Side-chain requirements of a nanobody directed at a bacterial mRNA interferase

The site considered here, on a bacterial mRNA interferase, posed a problem of mixed chemistry. One part was a loop in which aliphatic and aromatic side chains lay among polar backbone groups, and the other was a set of strands carrying acidic, basic and nonpolar residues. A nanobody had to cover the greasy surfaces while compensating any polar groups it shielded from water. The structures and outcomes described below were all computed, and none was measured.

Target sequence: MLIPKRGDMYVADLGQGIGSEQANERPVVIIQNNKGNHYADTTIIVPITSQMKAQLPNHVIIHYGILTKYQGCVLTEQIRTISVLRLKKYIGRLSEKDIRRIEKALRISLDMDNKGLK

Starting nanobody sequence: QVQLQESGGGLVQPGGSLRLSCAASGTSIRLNLMGWYRQAPGKERELVASILQFFPPEYAESVEGRFTISRDNVKNTLYLQMNSLKPEDTAMYYCRDFDTGSWGQGTQVTVSS

Computed backbone of the complex, before any changes:
């Protein structure tokens, strides 16, 4: 059985989507904790697009590849749980720095640090 | 049994063009990280270009704008279109499949007047 690890990138088949949803085969980053990854049949991902996006605090530009010239935009607002059966191909692993940048962007997407609730 | 077979090398004048092919068998290249390397006499092998599904290709600075990497998933073949060739491009060119670690045997490109 495939056991993904947090920070790994895979090609995943996300299936059909509607509108601006990231869909079909595309790269994703595994963001679920590794205890969950070890024991569960599902994992949690954020998709990557090669399309140029507006610079938003919940988007993270990463560089990958042999020459570090593959550029991708991680869309943390499109966080999704998927079955590990949707993972088709391991394609690499993000640096710890990029993982932390994604973590910060996730907090923005999920409003985790907002203390202004009134 | 992964095998990579390059072809398309040859002798060409400066400014000319060549198209290299790398036919793959024993693996599908569609989702694999694939690349072209070259090695000139007395130098280390260097990456020229790489391609991975869903990303724009990478190119070494020395060839950007002149070379184009591509693939045909039906023929399971990787290509390198080389335009505006210079004597400095003279080298043995190798196809690599990074996922399997496989190399081809190479094809010679010689650019001389």
């Amino acid at each position: 059985m495939l056991i993904p690890k947090r920070g790994d990138m895979y090609v995943a088949d996300l299936g059909q989507g509607i509108g601006s949803e990231q869909a079909n085969e595309r790269p994703v980053v595994i963001i679920q904790n590794n205890k969950g990854n070890h024991y569960a049949d599902t994992t949690i991902i954020v998709p990557i697009t090669s399309q140029m996006k507006a610079q938003l605090p919940n988007h993270v530009i990463i560089h990958y590849g042999i020459l570090t010239k593959y550029q991708g935009c991680v869309l943390t607002e499109q966080i999704r749980t998927i079955s590990v059966l949707r993972l088709k191909k391991y394609i690499g692993r993000l640096s710890e720095k990029d993982i932390r940048r994604i973590e910060k962007a996730l907090r923005i997407s999920l409003d985790m640090d907002n203390k202004g609730l009134k | 049994q992964v095998q990579l077979q390059e072809s398309g090398g040859g002798l060409v004048q400066p400014g000319g063009s060549l198209r290299l092919s790398c036919a793959a068998s024993g693996t599908s290249i569609r989702l694999n990280l694939m690349g072209w390397y070259r090695q000139a006499p007395g130098k280390e092998r260097e990456l020229v270009a790489s391609i991975l599904q869903f990303f724009p290709p990478e190119y070494a600075e020395s060839v950007e704008g002149r070379f184009t990497i591509s693939r045909d998933n039906v023929k399971n073949t990787l290509y390198l279109q080389m335009n505006s060739l210079k004597p400095e491009d003279t080298a043995m060119y190798y196809c690599r499949d990074f996922d399997t670690g496989s190399w081809g045997q190479g094809t010679q490109v010689t650019v001389s007047s």

Residues were numbered sequentially along each chain, without an antibody numbering scheme. In the starting model, the binder's CDR2 lay along target residues Y64 to Q71 and reached across to target V11, E25, R26 and P27. CDR1 and CDR3 each met target I66 and K89, while framework residues L47 and E64 also touched the target loop. Each trial made one mutation in the baseline, meaning the best design up to that point.

Trial 1 made F98L in CDR3, and predicted affinity was essentially unchanged. Phenylalanine had rested against target I66, and leucine did the same, which suggested that this nonpolar contact did not require an aromatic ring. The starting design remained the baseline.

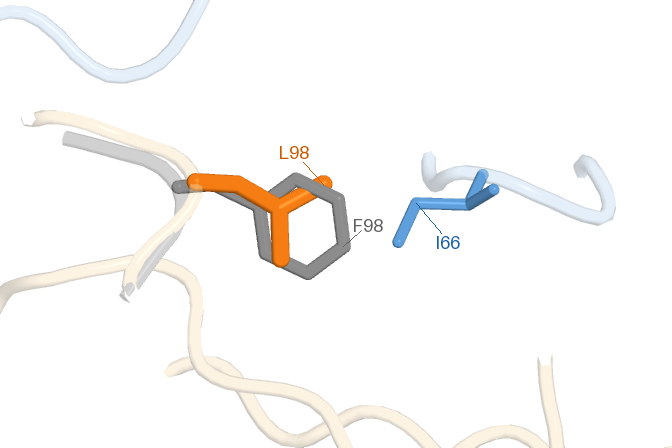
Binder mutation F98L beside target I66, with the old side chain in gray, the new one in orange and the target in blue. Only one of the repeated predictions is pictured each time, with dashes for its possible hydrogen bonds; the description keeps to bonds found in a majority of the models.

In trial 2, N32K in CDR1 gave a poorer predicted binder. Asparagine had formed a hydrogen bond with target K89, whereas lysine only grazed that residue. A lysine side chain cannot accept a hydrogen bond when protonated, and it brought positive charge toward another lysine, so both effects probably contributed. Binder S50 gained a backbone hydrogen bond to target Y70, but the mutation was not kept.

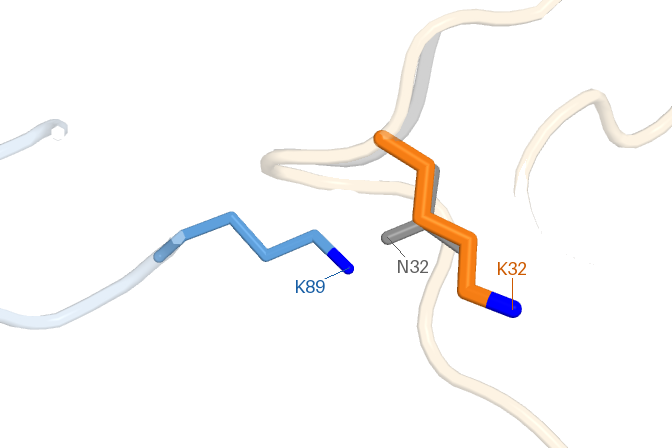
Binder mutation N32K, shown with target K89.

Trial 3 introduced E58F in CDR2, which was strongly disfavored by the calculation. The glutamate had nestled against target G65, I66, L67, K69 and Y70 and made hydrogen bonds to the backbone from I66 through K69. A carboxylate suits such a loop because it can gather several backbone NH groups around itself, which a bulky phenyl ring cannot do. The variant could not be placed reliably on the target, so this explanation rested on the old contacts alone.

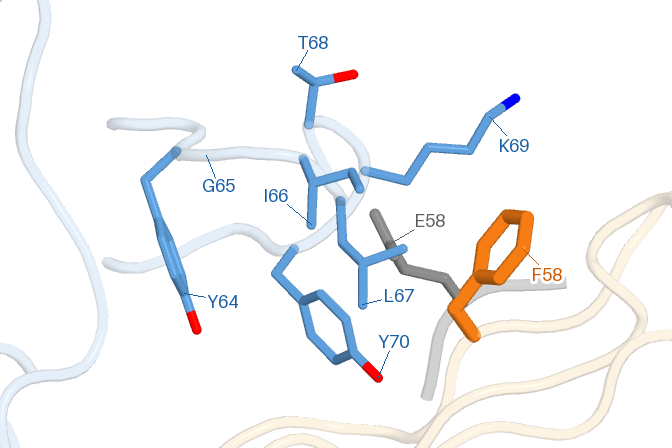
Binder mutation E58F and the target segment from Y64 to Y70.

With R30L in CDR1, trial 4 saw predicted affinity decrease sharply. Arginine had formed a salt bridge with target E25, although it also lay near the like charge of target K88. Leucine could offer neither the attraction nor the repulsion, and the result suggested that the attraction mattered more. No dependable binding geometry emerged for this variant.

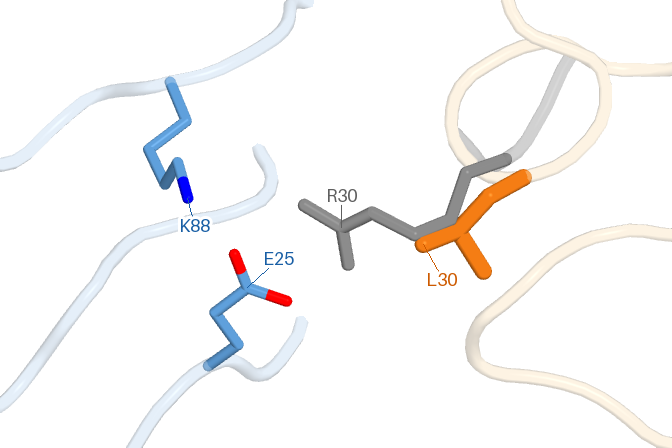
Binder mutation R30L, superimposed on the baseline pose, with target E25 and K88.

The variant in trial 5, S50I in the binder's CDR2, was expected to be a much weaker binder. The serine had made a hydrogen bond to target Y70, a residue also contacted by binder L33, L52, F55 and E58. Isoleucine removed the hydroxyl and added branched bulk in this crowded neighborhood. Either change could have been responsible, and the modelled complex was too uncertain to distinguish them.

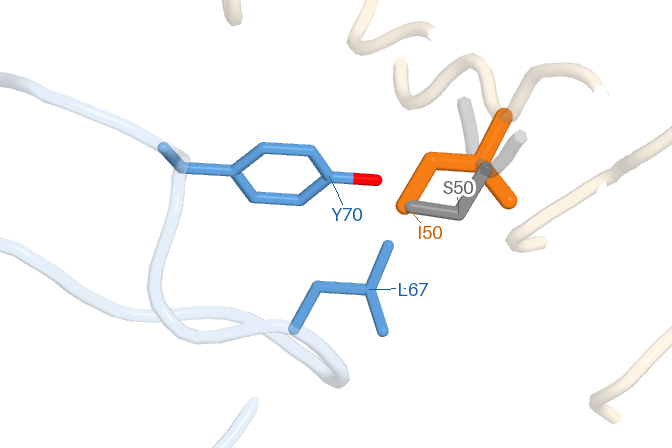
Binder mutation S50I near target L67 and Y70.

Trial 6 tested P56N in CDR2, and predicted affinity increased. Proline had made only glancing contact with target S50 and Y70, and asparagine merely brushed Y70. Elsewhere, binder S50 gained a backbone hydrogen bond to target Y70. Releasing the proline's constraint may have let CDR2 settle more comfortably, although the same bond had appeared with the disfavored N32K and so did not guarantee a gain. P56N was carried into the baseline.

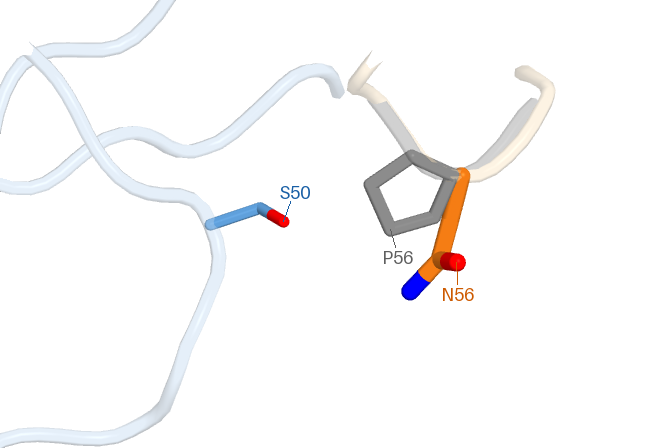
Binder mutation P56N, shown with S50 of the target.

In trial 7, F54M in CDR2 produced a far poorer predicted binder. In the baseline, the phenylalanine lay across target V11, E25, R26 and P27 and made a backbone hydrogen bond to target S50. Methionine retained only the contacts with R26 and P27. Hydrophobicity alone therefore seemed insufficient, probably because a narrow, flexible chain covered these strands less well than a flat ring.

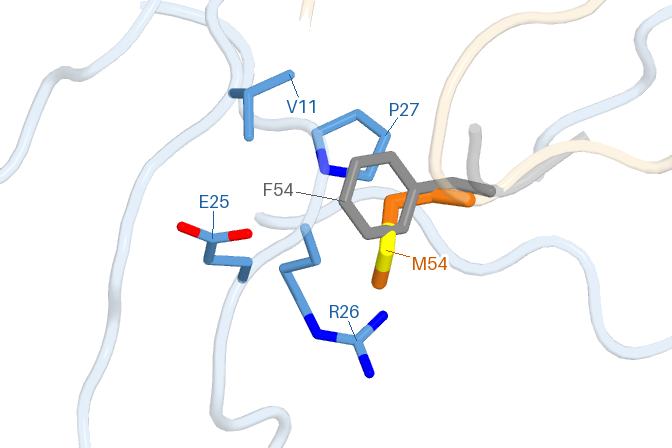
Binder mutation F54M with target V11, E25, R26 and P27.

Trial 8 made F98H in CDR3, which was favored by the calculation. Histidine leaned on target I66 just as phenylalanine had, so the contacts did not explain the gain. A smaller, more polar ring might have suited a partly exposed position, which would also fit the lack of benefit from nonpolar leucine. F98H joined P56N in the baseline.

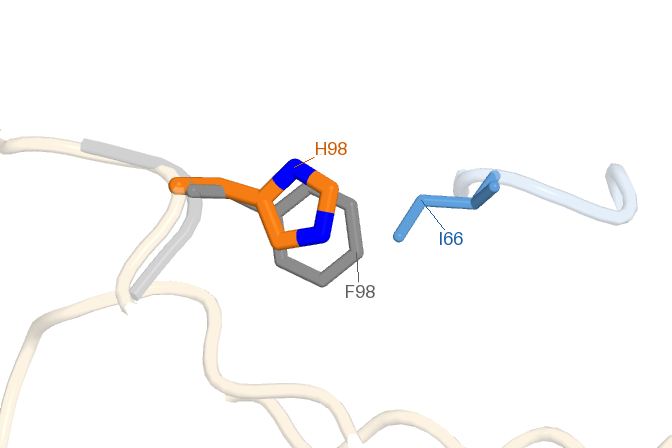
Binder mutation F98H next to target I66.

F54Y in CDR2, examined in trial 9, gave a better predicted binder. Tyrosine kept the ring against target E25, R26 and P27 and added a hydrogen bond to E25. The contact with target V11 and the backbone bond to target S50 were lost, and binder D99 no longer packed against target K89, though their salt bridge remained. The new polar interaction plausibly outweighed these losses, since a phenolic hydroxyl is a good donor to a carboxylate. The baseline now carried F54Y, P56N and F98H.

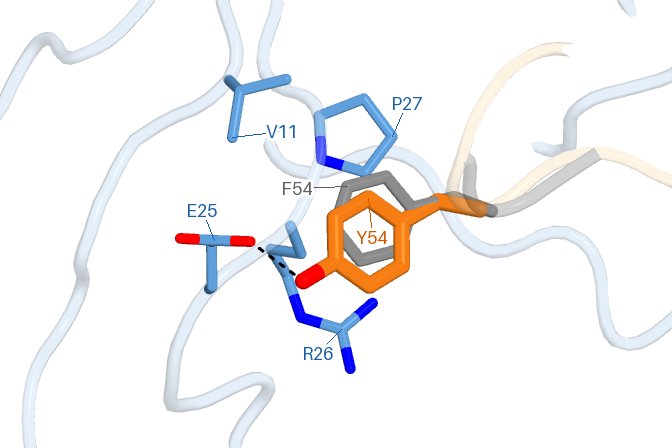
Binder mutation F54Y alongside target V11, E25, R26 and P27.

Trial 10 placed R30P in CDR1, and predicted affinity decreased greatly. The salt bridge to target E25 disappeared, and proline found no persistent contact with the target. Binder Y54 picked up a contact with target V11, evidently without making up the loss. Proline may also have strained CDR1, but the earlier leucine result suggested that removing the arginine was damaging enough.

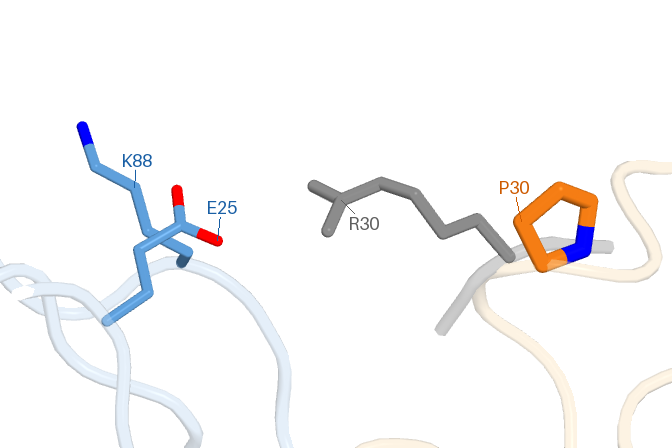
Binder mutation R30P, shown with target E25 and K88.

In trial 11, R30G at the same CDR1 position was heavily disfavored by the calculation. Glycine held no lasting contact in place of the salt bridge, and binder Y54 again touched target V11. Leucine, proline and glycine differ widely in size and flexibility, so their shared inability to offer a polar side chain to target E25 was the simplest explanation for their similar outcomes.

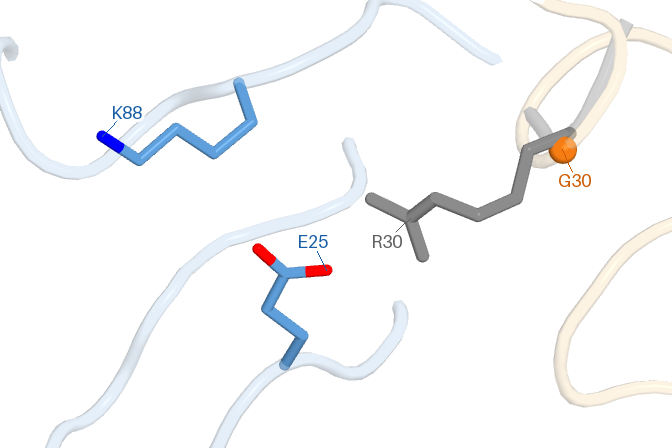
Binder mutation R30G in relation to target E25 and K88.

Trial 12 introduced F55V in CDR2, and the variant was expected to be a weaker binder. Phenylalanine had spanned target P27, Y70 and Q71, linking the two parts of the site, whereas valine reached only Y70. Nearby, binder L52 exchanged its contact with target Y64 for one with I91, and binder S50 lost its backbone hydrogen bond to target Y70. The shorter side chain thus appeared both to cover less surface and to alter the seating of its neighbors.

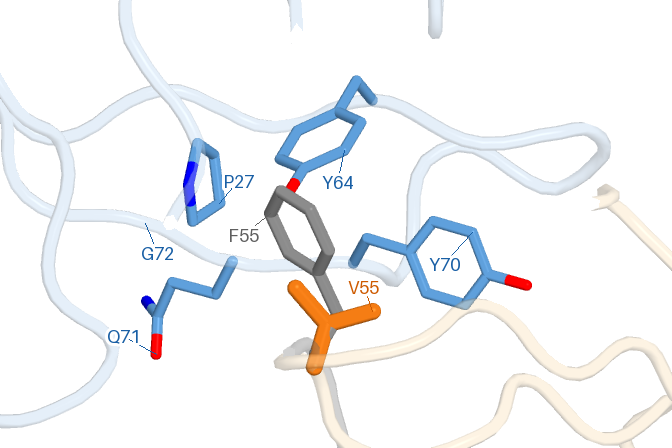
Binder mutation F55V among target P27, Y64, Y70, Q71 and G72.

With E58T in CDR2, trial 13 yielded a much poorer predicted binder. Threonine still touched target K69 and Y70, but it lost the contacts with G65, I66 and L67 and all of the glutamate's hydrogen bonds to the loop backbone. A short, neutral hydroxyl apparently could not stand in for a carboxylate on a longer arm. Together with E58F, this pointed to a need for both reach and strong hydrogen-bond acceptors.

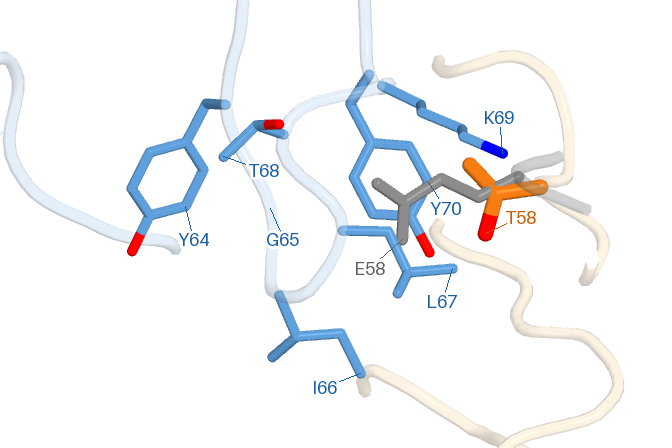
Binder mutation E58T and target residues Y64 through Y70.

Trial 14 made Y59F in CDR2, which the calculation neither favored nor disfavored. Both residues formed a backbone hydrogen bond with target K69. Because that interaction did not appear to involve the tyrosine hydroxyl, its removal presumably cost little. The baseline kept Y59.

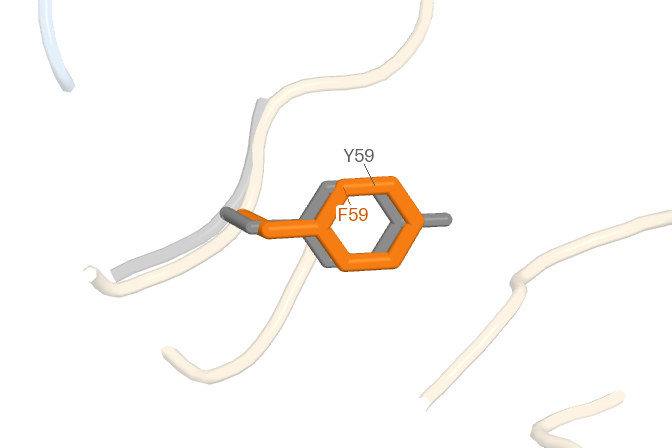
Binder mutation Y59F, with no target residue near enough to be drawn.

In trial 15, L52D in CDR2 caused a large decrease in predicted affinity. Leucine had lain against target Y64 and Y70 and made a backbone hydrogen bond to Y70. The aspartate variant had no trustworthy placement from which to read new contacts. Most likely, a charged group that is costly to strip of water was a poor match for the tyrosine rings that leucine had covered.

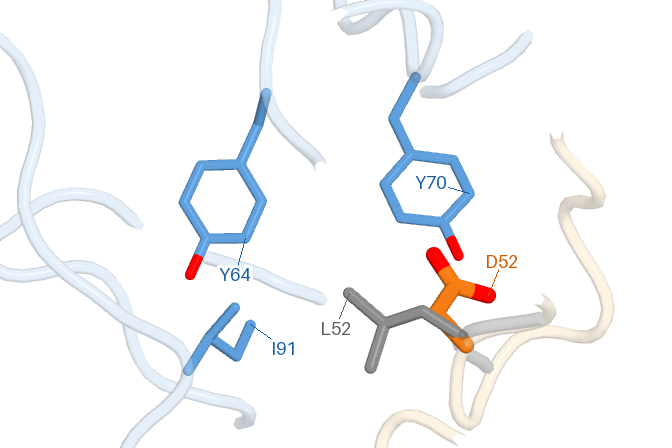
Binder mutation L52D, overlaid on the baseline pose, with target Y64, Y70 and I91.

The design in trial 16, carrying P57G in CDR2, was expected to be a weaker binder. Proline and glycine each only skimmed target Y70, and binder Y54 gained a contact with target V11, so the contacts offered no clear cause. Glycine may have loosened the backbone immediately before binder E58. The contrast with P56N suggested that adjacent prolines could play different roles, although their replacements also differed.

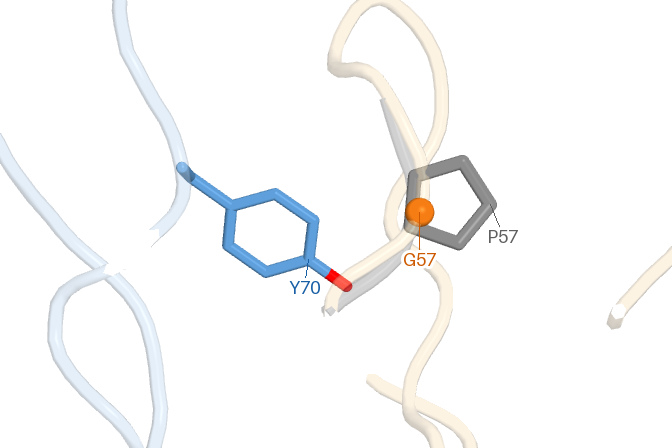
Binder mutation P57G near target Y70.

Trial 17 tested Y54V in CDR2, and it was strongly disfavored by the calculation. Valine gave up the hydrogen bond to target E25 and the broad contact with E25, R26 and P27, leaving only marginal contact with target P27 and S50. Binder Q53 came against target V11, binder D99 regained its packing with target K89, and binder R30 no longer lay close to target K88, but these shifts did not compensate. As with methionine, the result implied that this surface called for an aromatic ring.

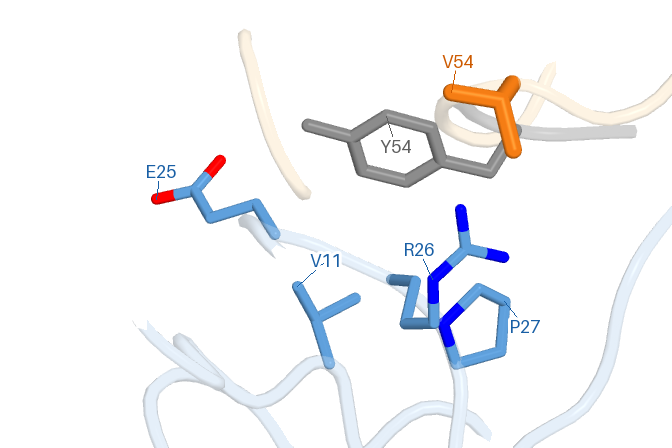
Binder mutation Y54V, shown with target V11, E25, R26 and P27.

In trial 18, R30Y in CDR1 gave a poorer predicted binder. Tyrosine replaced the salt bridge to target E25 with a hydrogen bond, and binder Y54 gained contact with target V11. The setback was milder than those seen with leucine, proline or glycine, consistent with a neutral donor recovering part of what the charged arginine had supplied. R30 was retained.

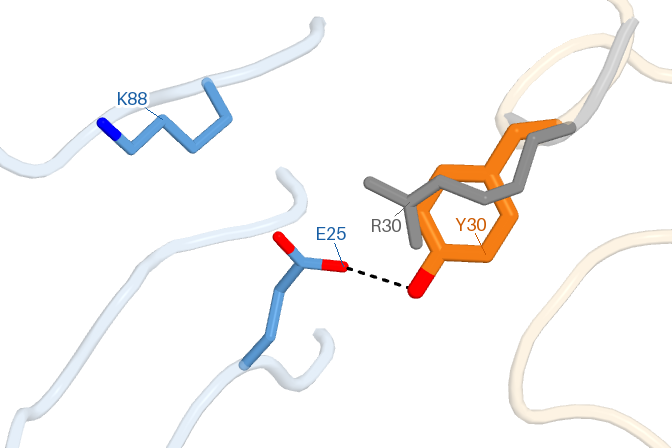
Binder mutation R30Y beside target E25 and K88.

The best design overall was the baseline established in trial 9, which combined F54Y, P56N and F98H. It was a far better predicted binder than the starting nanobody, and its interface was modelled with confidence.

Final nanobody sequence: QVQLQESGGGLVQPGGSLRLSCAASGTSIRLNLMGWYRQAPGKERELVASILQYFNPEYAESVEGRFTISRDNVKNTLYLQMNSLKPEDTAMYYCRDHDTGSWGQGTQVTVSS

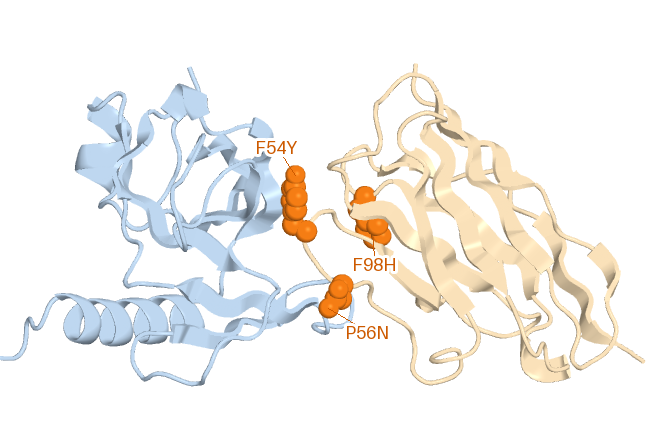
The whole final complex, with the target in pale blue, the binder in pale orange and the side chains changed by F54Y, P56N and F98H as orange spheres.

Taken together, the predictions favored an interface carried mainly by CDR2 and supported by CDR1. Along the target loop, they preferred a binder with glutamate at 58 to engage the backbone from I66 to K69, nonpolar leucine at 52 against target Y64 and Y70, and a small hydrogen-bonding serine at 50. Toward the strands, they preferred aromatic rings at binder positions 54 and 55, with tyrosine at 54 and arginine at 30 both engaging target E25. Asparagine at 56, proline at 57 and histidine at 98 were also favored in the binder, for less evident reasons, while the hydroxyl at 59 was dispensable. The calculations argued against removing the charge at 30 or 58, replacing the rings at 54 or 55 with aliphatic chains, adding nonpolar bulk at 50, placing an acid at 52 or glycine at 57, and putting lysine at 32 near target K89.